User: How can an antibody grip a helical surface where acidic and basic side chains lie among aromatic and aliphatic ones? The target is an ANR family transcriptional regulator from Vibrio, possibly a single domain of it.

Target: MNTIQVNYLELAQKACESERESHWFQASEYWRAAFNVAATTANQNWAVCRAEYCRARAGMRLSVKREQNESF

Starting Fv: VH: QVQLVQSGAEVKKPGASVKVSCKASGYTFPDLFINWVRQAPGQGLEWMGWIFPVFGGTNYAQKVQGRVTMTADTSTSTAYMDLRSLRSDDTAVYYCARLFVSGGGGGFSSFHVWGQGTTVTVSS VL: DIVMTQTPLSLSVTPGQPASISCKSSQSLLDRFGTNYLYWYLQKPGQPPQLLIYEASNRFSGVPDRFSGSGSGTDFTLKISRVEAEDVGIYYCMQDYLFLITFGQGTKVEIK

Here is the predicted structure of the unmutated complex.
Amino acid sequence: MNTIQVNYLELAQKACESERESHWFQASEYWRAAFNVAATTANQNWAVCRAEYCRARAGMRLSVKREQNESF
Amino acid sequence: QVQLVQSGAEVKKPGASVKVSCKASGYTFPDLFINWVRQAPGQGLEWMGWIFPVFGGTNYAQKVQGRVTMTADTSTSTAYMDLRSLRSDDTAVYYCARLFVSGGGGGFSSFHVWGQGTTVTVSS
Amino acid sequence: DIVMTQTPLSLSVTPGQPASISCKSSQSLLDRFGTNYLYWYLQKPGQPPQLLIYEASNRFSGVPDRFSGSGSGTDFTLKISRVEAEDVGIYYCMQDYLFLITFGQGTKVEIK
């Protein structure tokens, strides 16, 4: 059985931190790693959904970006 | 400028172990996955596993599960693949590689690079 | 594991003529956001593999436009509009859906 187990929560925390920093591709990599070590179906489902979302965000070209105090 | 440089060729007997190194330069080593892929003579590519250096987290292909250990030393930007209980069918060229790219195109995470390969020969 | 099946396994092409390679996966590689986790590589003799196409249809940086990828879900195609001598080698499809990577068997392309 697993003698060394990567903690799902540690990977998910890093994924969330990367999302908050808008590092979308890196967040997707953390979520895909989290999926592979998740012990529950709920965590697997969440991780795959986030990984796909973050990968899509990483591939998104933003032609127009609204800033908090916009001038455009 | 992004490079993966591997250790030199190895000749081993059945039952021994081999440890191949992969030194990274030109990018932020701990933050990106390193994959290991091997290719037996005249055969196709076979994925062995990945390591995520920042946590040392790994995932191994089923075929090599139990015989392989992948590690990383972030202070030297070096990944290692240790394969134990060698058999003659482990004779192959072993590659470390950055395989993943995003459709976003513009960014630090879009690098694709392979090491030069390390030939491991297992013979009686 | 997702099985990747390439056809043909060998292809002999007259220079300047088109070539087409098929790759089929045992499971869909398409996610809910429209990404196909399918990649094409060329391994020239004596070299490591090099990336040609990522996410089914996008040419990687520096890849000539005579290479194109198409397909979705389980059926994918790499086309070379006019084969040149430098295109000789073994072509592999690869999938990385959920970080469980598998390669096709390879298609050897040679000039006749």
């Amino acid at each position: 059985m697993n003698t060394i187990q990567v903690n799902y929560l540690e990977l998910a925390q890093k994924a969330c931190e990367s999302e908050r920093e808008s590092h979308w591709f890196q967040a997707s990599e953390y979520w895909r790693a989290a999926f592979n070590v998740a012990a529950t179906t709920a965590n697997q489902n969440w991780a795959v959904c986030r990984a796909e979302y973050c990968r899509a965000r990483a591939g998104m070209r933003l032609s127009v970006k609204r800033e908090q105090n916009e001038s455009f | 400028q992004v490079q993966l440089v591997q250790s030199g060729a190895e000749v081993k007997k059945p039952g021994a172990s081999v440890k191949v190194s992969c030194k990274a330069s030109g990018y932020t080593f701990p933050d990106l996955f390193i994959n290991w892929v091997r290719q037996a003579p005249g055969q196709g590519l076979e994925w062995m596993g990945w390591i995520f250096p920042v946590f040392g987290g790994t995932n191994y292909a089923q075929k090599v599960q139990g015989r392989v250990t992948m590690t990383a030393d972030t202070s030297t930007s070096t990944a290692y693949m240790d394969l134990r209980s060698l058999r003659s069918d482990d004779t192959a060229v072993y590659y470390c590689a950055r395989l993943f790219v995003s459709g976003g195109g513009g960014g630090f995470s879009s690098f694709h690079v392979w090491g030069q390969g390390t030939t491991v020969t297992v013979s009686s | 594991d997702i099985v990747m099946t390439q056809t043909p396994l060998s292809l002999s092409v007259t220079p300047g003529q088109p070539a087409s390679i098929s790759c089929k996966s045992s499971q869909s590689l398409l996610d809910r956001f429209g990404t196909n986790y399918l990649y094409w590589y060329l391994q020239k003799p004596g070299q490591p593999p090099q990336l040609l196409i990522y996410e089914a249809s996008n040419r990687f940086s520096g890849v000539p436009d005579r290479f194109s990828g198409s397909g979705s879900g389980t059926d994918f195609t790499l086309k070379i509009s006019r084969v040149e001598a430098e295109d000789v080698g073994i072509y592999y499809c690869m999938q990385d859906y959920l970080f469980l990577i598998t390669f096709g068997q390879g298609t050897k392309v040679e000039i006749k």

Expert: It has to cover the nonpolar patches while giving partners to the charges it buries. Every structure and outcome here is computed, not measured. Numbering runs sequentially along each chain.

User: What does heavy p.Phe33His/p.Arg98Asn/p.Val101Ile with light p.Phe33Lys do?

Expert: It is predicted to be strongly deleterious, so the start remains the running best. Originally, heavy Arg98 forms a salt bridge with target Glu29, heavy Val101 makes a backbone hydrogen bond to target Arg55, and both phenylalanines lie against helices. The variant has no reliable pose, but losing a charge pair and two phenyl rings is a plausible cause.

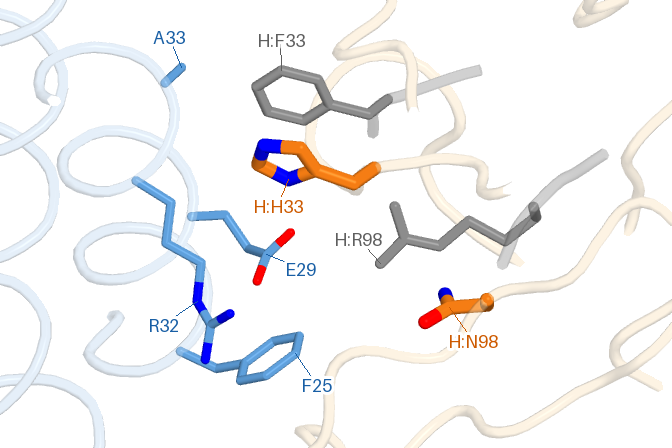
Heavy p.Phe33His/p.Arg98Asn near target Glu29 and Ala33, with old side chains gray, new ones orange and target residues blue. Dashes in these pictures mark polar contacts in a single prediction; a bond that most other predictions lack is treated as absent in the text.

User: And heavy p.Phe55Val with light p.Phe33Met?

Expert: That is predicted to be neutral and is not kept. Heavy position 55 trades target Leu11 and Tyr30 for Val6, retaining Lys14. Light Met33 holds target Glu52 and Ala56 but loses Tyr53. Both sites seem to tolerate other nonpolar side chains.

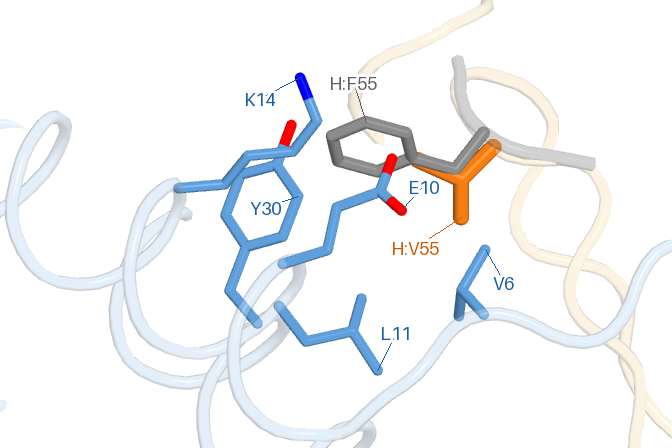
Heavy p.Phe55Val beside target Val6, Leu11, Lys14 and Tyr30.

User: What about heavy p.Asp31Glu/p.Ser102Thr with light p.Leu98Ser/p.Phe99Tyr?

Expert: The modelled interaction gets weaker, and the set is dropped. Light Leu98 normally rests against target Phe35 and Val48, which a small, polar serine would probably cover poorly. With four replacements and no dependable pose, the cause stays uncertain.

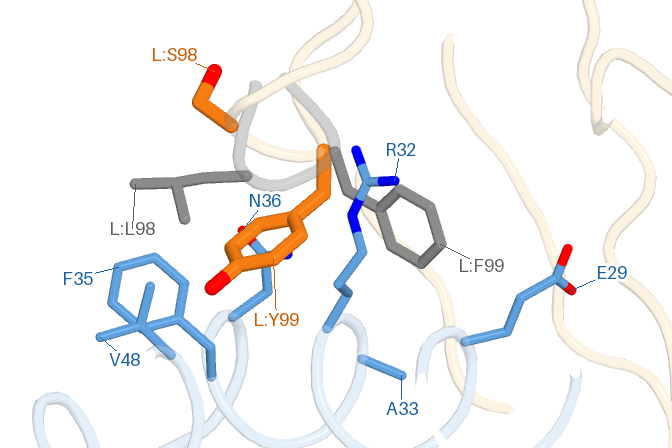
Light p.Leu98Ser/p.Phe99Tyr overlaid on the earlier pose, near target Arg32, Phe35 and Val48.

User: How does light p.Arg32Val/p.Asp96Tyr fare?

Expert: It is computed to be highly unfavorable, so the start stands. There, light Arg32 pairs with target Glu52, and light Asp96 with target Arg32 and Arg55. The variant cannot be placed reliably, but neither new side chain has the charge those salt bridges need.

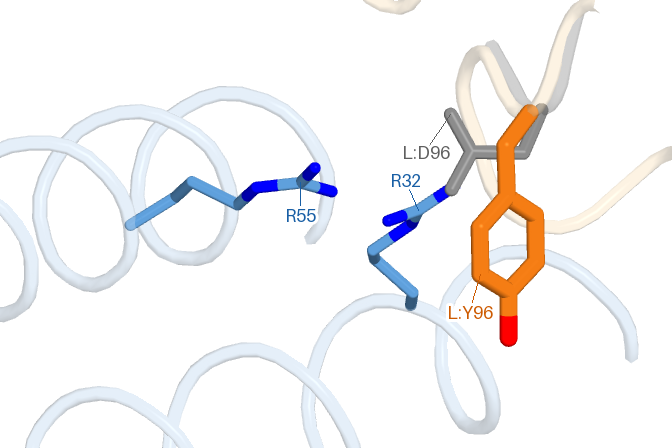
Light p.Asp96Tyr overlaid on the earlier pose, beside target Arg32 and Arg55.

User: What happens with heavy p.Phe55Lys and light p.Phe99Gln?

Expert: The modelled interaction is about unchanged, and neither is kept. Heavy Lys55 only grazes the target where phenylalanine packed, and light Gln99 gives up target Arg32 and Ala33. Heavy Phe100 gains contact with target Phe25, which may compensate.

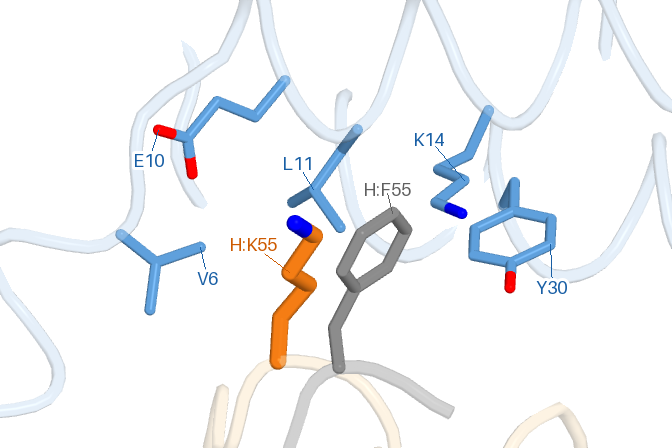
Heavy p.Phe55Lys near target Glu10, Leu11 and Lys14.

User: And heavy p.Gly57Val/p.Gly103Asp/p.Gly105Thr with light p.Phe33Tyr?

Expert: This is predicted to be strongly beneficial and becomes the running best. Heavy Val57 meets target Val37, a nonpolar contact that glycine lacked. Heavy Asp103 brushes target Ala58 and Leu62, and heavy Thr105 brushes target Arg61. Light Tyr33 keeps the old ring's contacts with target Glu52, Tyr53 and Ala56. Replacing three glycines may also stiffen the loops, though no single replacement can take the credit.

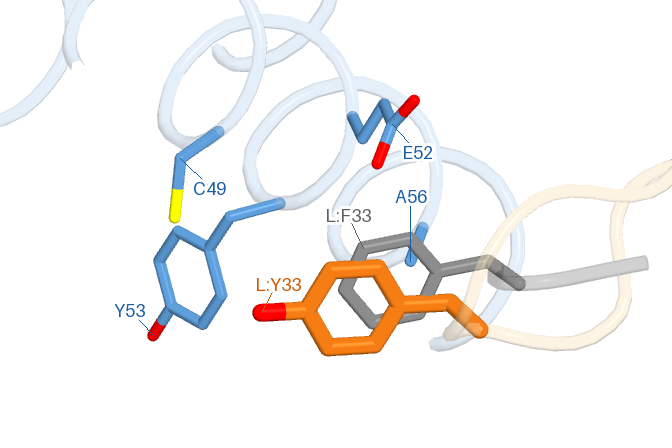
Light p.Phe33Tyr beside target Glu52, Tyr53 and Ala56.

User: What about heavy p.Phe100Trp/p.Asp103Asn with light p.Tyr37Trp/p.Glu55Lys?

Expert: It is computed to be unfavorable and is discarded. Light Trp37 still lies against target Arg55, but reversing the charge of light Glu55 removes a salt bridge to that arginine. The pose shifts, and light Tyr39 loses its hydrogen bond to the same residue. This probably matters more than the heavy replacements, whose positions had only faint contacts.

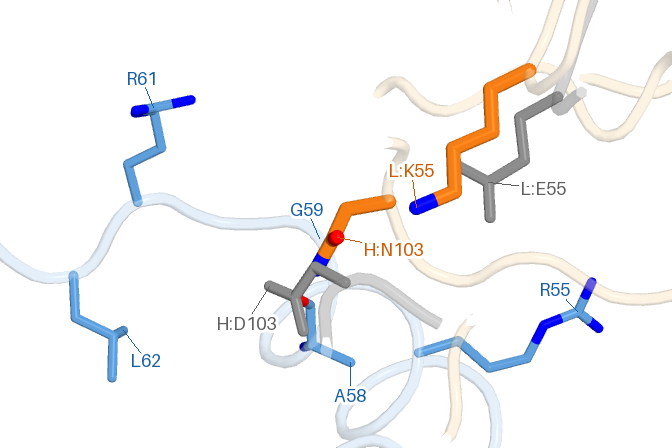
Heavy p.Asp103Asn and light p.Glu55Lys near target Arg55, Ala58 and Gly59.

User: What does heavy p.Val54Leu/p.Ser109Gly do?

Expert: The modelled interaction gets stronger, and both carry forward. Heavy Val54 only skimmed target Tyr30, whereas the longer leucine reaches target Lys14, whose hydrocarbon stem can suit a nonpolar neighbor. Heavy Gly109 sits just within reach of target Phe25 and Gln26, and heavy Phe100 now packs against that Phe25. Extra reach, loop adjustment or both may be responsible.

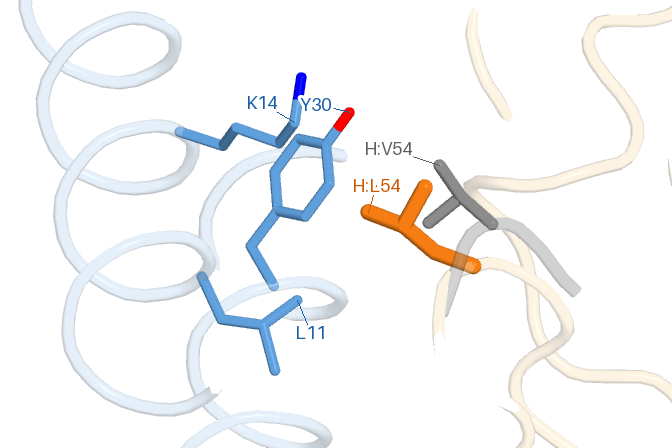
Heavy p.Val54Leu among target Leu11, Lys14 and Tyr30.

User: And heavy p.Leu54Ile with light p.Arg32Val/p.Tyr54Phe/p.Asp96Tyr?

Expert: That is predicted to be severely deleterious, leaving the running best in place. Heavy Ile54 loses target Lys14, and light Val32 cannot form the salt bridge to target Glu52. Light Tyr96 finds a hydrogen bond to target Glu29, but in a shifted pose. Both rounds containing light p.Arg32Val/p.Asp96Tyr fare badly, which implicates the pair without separating its members.

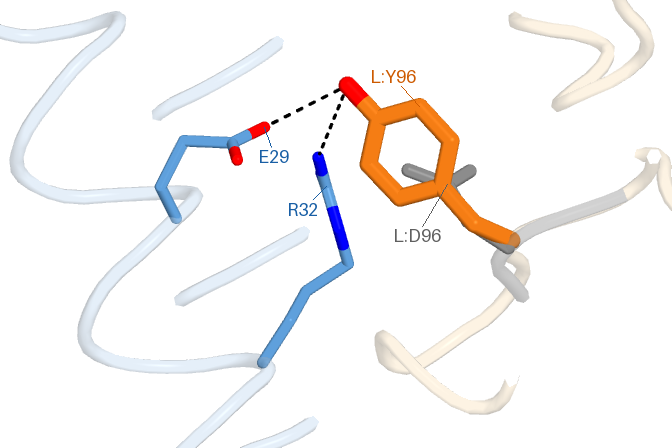
Light p.Asp96Tyr near target Glu29 and Arg32, with the old binder overlaid on the new pose.

User: How about heavy p.Phe100Ala with light p.Asp96Leu?

Expert: The pair is computed to be unfavorable and is set aside. Heavy Ala100 retains target Phe25 but loses target Arg32, and the pose moves. Light Asp96 only grazes target Arg32 and Arg55 in the running best, yet its negative charge may still suit them better than leucine does.

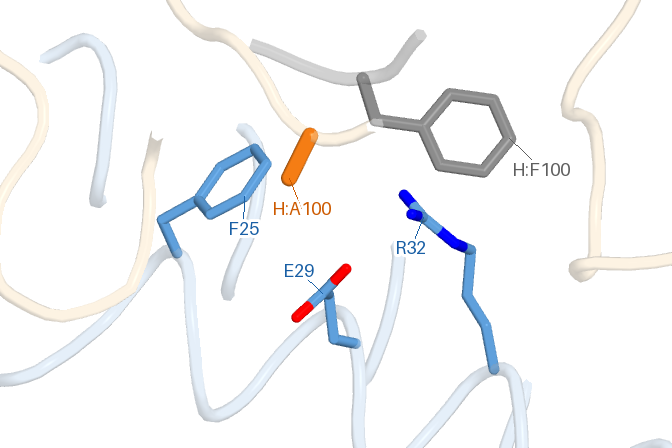
Heavy p.Phe100Ala beside target Phe25, Glu29 and Arg32.

User: What comes of heavy p.Val101Pro/p.Ser102Val?

Expert: It is predicted to be neutral, so the running best stays. Before and after, heavy position 101 skims target Phe25 and heavy position 102 rests on it. That packing apparently does not need the serine hydroxyl.

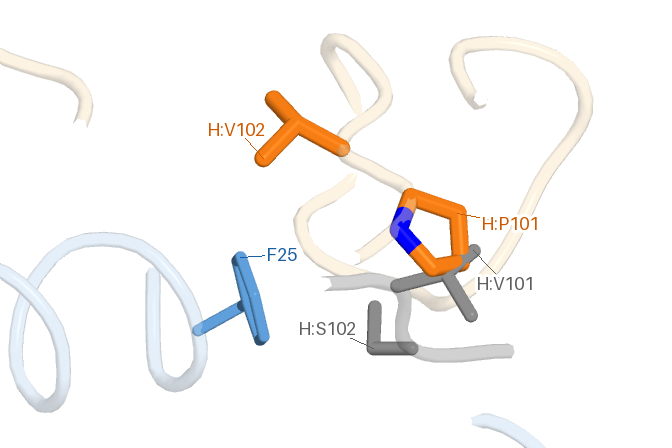
Heavy p.Val101Pro/p.Ser102Val beside target Phe25, with the old binder overlaid on the new pose.

User: And heavy p.Asp31Asn with light p.Asn58Pro?

Expert: The modelled interaction holds roughly steady, and neither is adopted. Heavy Asn31 reproduces aspartate's hydrogen bonds to target Gln26 and Tyr30, suggesting that charge is dispensable there. Light Pro58 loses only a marginal contact with target Arg66.

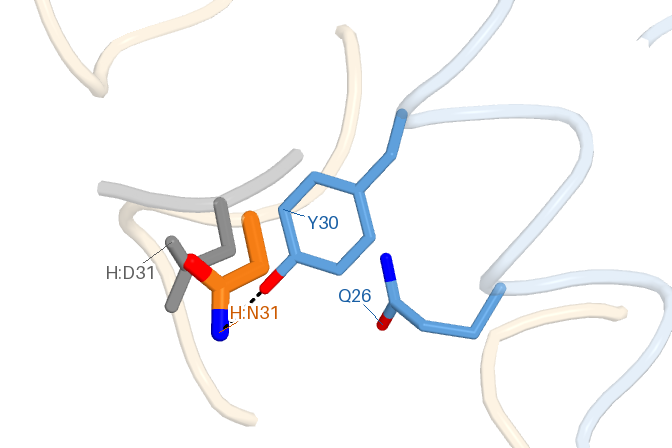
Heavy p.Asp31Asn near target Gln26 and Tyr30.

User: What does heavy p.Val57Glu/p.Asp103Thr do?

Expert: The modelled interaction gets much weaker, and the pair is dropped. Heavy Val57 had covered target Val37, while heavy Asp103 had only glancing contacts. Putting a carboxylate against a nonpolar patch is the likelier problem, although no trustworthy pose confirms it.

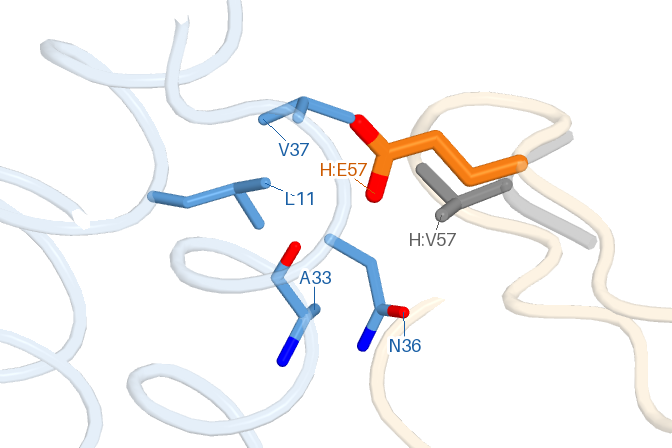
Heavy p.Val57Glu overlaid on the earlier pose, near target Asn36 and Val37.

User: How does heavy p.Leu32Arg with light p.Phe99Asp fare?

Expert: It is computed to be favorable and becomes the running best. Heavy Leu32 lay against target Glu29, whereas arginine packs along target Gln26 and hydrogen-bonds to it. Light position 99 keeps target Phe35 and exchanges target Arg32 and Val48 for Asn36. Polar side chains may suit these amide neighbors, but the two effects cannot be separated.

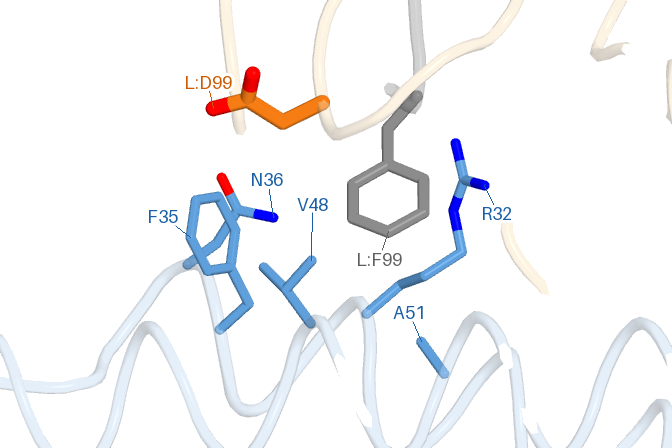
Light p.Phe99Asp among target Arg32, Phe35, Asn36 and Val48.

User: What about heavy p.Pro53Asp/p.Leu54Gln/p.Gly104Val with light p.Tyr97Phe?

Expert: It is predicted to be deleterious and is not kept. Heavy Gln54 loses target Lys14, and heavy Val104 loses glycine's backbone hydrogen bond with target Ala58, perhaps because valine restricts the loop's shape. Light Phe97 lacks tyrosine's hydroxyl and its hydrogen bond to target Glu52. The pose also shifts, and any of these losses could contribute.

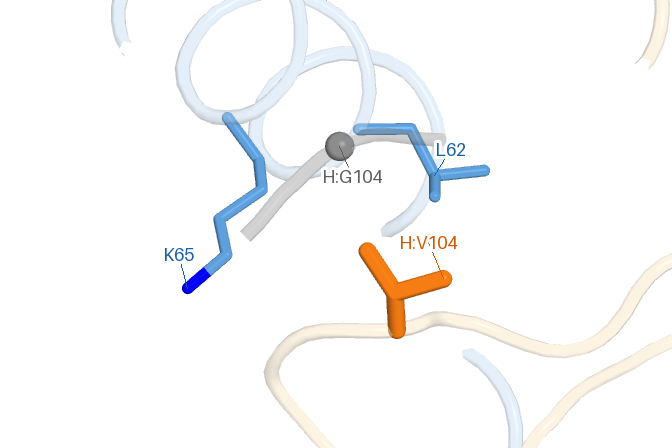
Heavy p.Gly104Val near target Leu62 and Lys65, with the old binder overlaid on the new pose.

User: Which design comes out best overall?

Expert: The one carrying heavy p.Leu32Arg/p.Val54Leu/p.Gly57Val/p.Gly103Asp/p.Gly105Thr/p.Ser109Gly and light p.Phe33Tyr/p.Phe99Asp. It is computed to be far more favorable than the start, with a confidently predicted interface.

Its sequence: VH: QVQLVQSGAEVKKPGASVKVSCKASGYTFPDRFINWVRQAPGQGLEWMGWIFPLFGVTNYAQKVQGRVTMTADTSTSTAYMDLRSLRSDDTAVYYCARLFVSDGTGGFGSFHVWGQGTTVTVSS VL: DIVMTQTPLSLSVTPGQPASISCKSSQSLLDRYGTNYLYWYLQKPGQPPQLLIYEASNRFSGVPDRFSGSGSGTDFTLKISRVEAEDVGIYYCMQDYLDLITFGQGTKVEIK

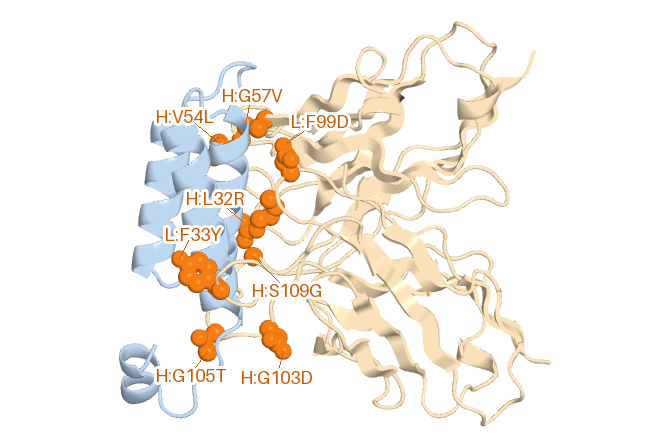
The final complex, with the target pale blue, the binder pale orange and side chains that differ from the start as orange spheres.

User: So what does this target want from a binder?

Expert: The predictions favor matched charges: heavy Arg98 for target Glu29, light Arg32 for target Glu52, and light Glu55 and Asp96 for target Arg55. Light Tyr97 and Tyr39 add hydrogen bonds to target Glu52 and Arg55, respectively.

Around these, they favor nonpolar cover, with heavy Val57 on target Val37, heavy Leu54 on target Lys14, heavy Phe100 on target Phe25, heavy Phe33 and Phe52 around target Ala33, and light Leu98 on target Val48. Heavy Arg32 supplies a hydrogen bond to target Gln26, and heavy residues 104 to 106 pair backbone to backbone with the target. Heavy positions 55 and 102 and light positions 33 and 99 appear more permissive.

The predictions disfavor sets that remove or reverse the paired charges, put a charge at heavy position 57, or displace heavy Leu54 and Gly104. Because every round combines replacements, each preference for a single position remains an inference.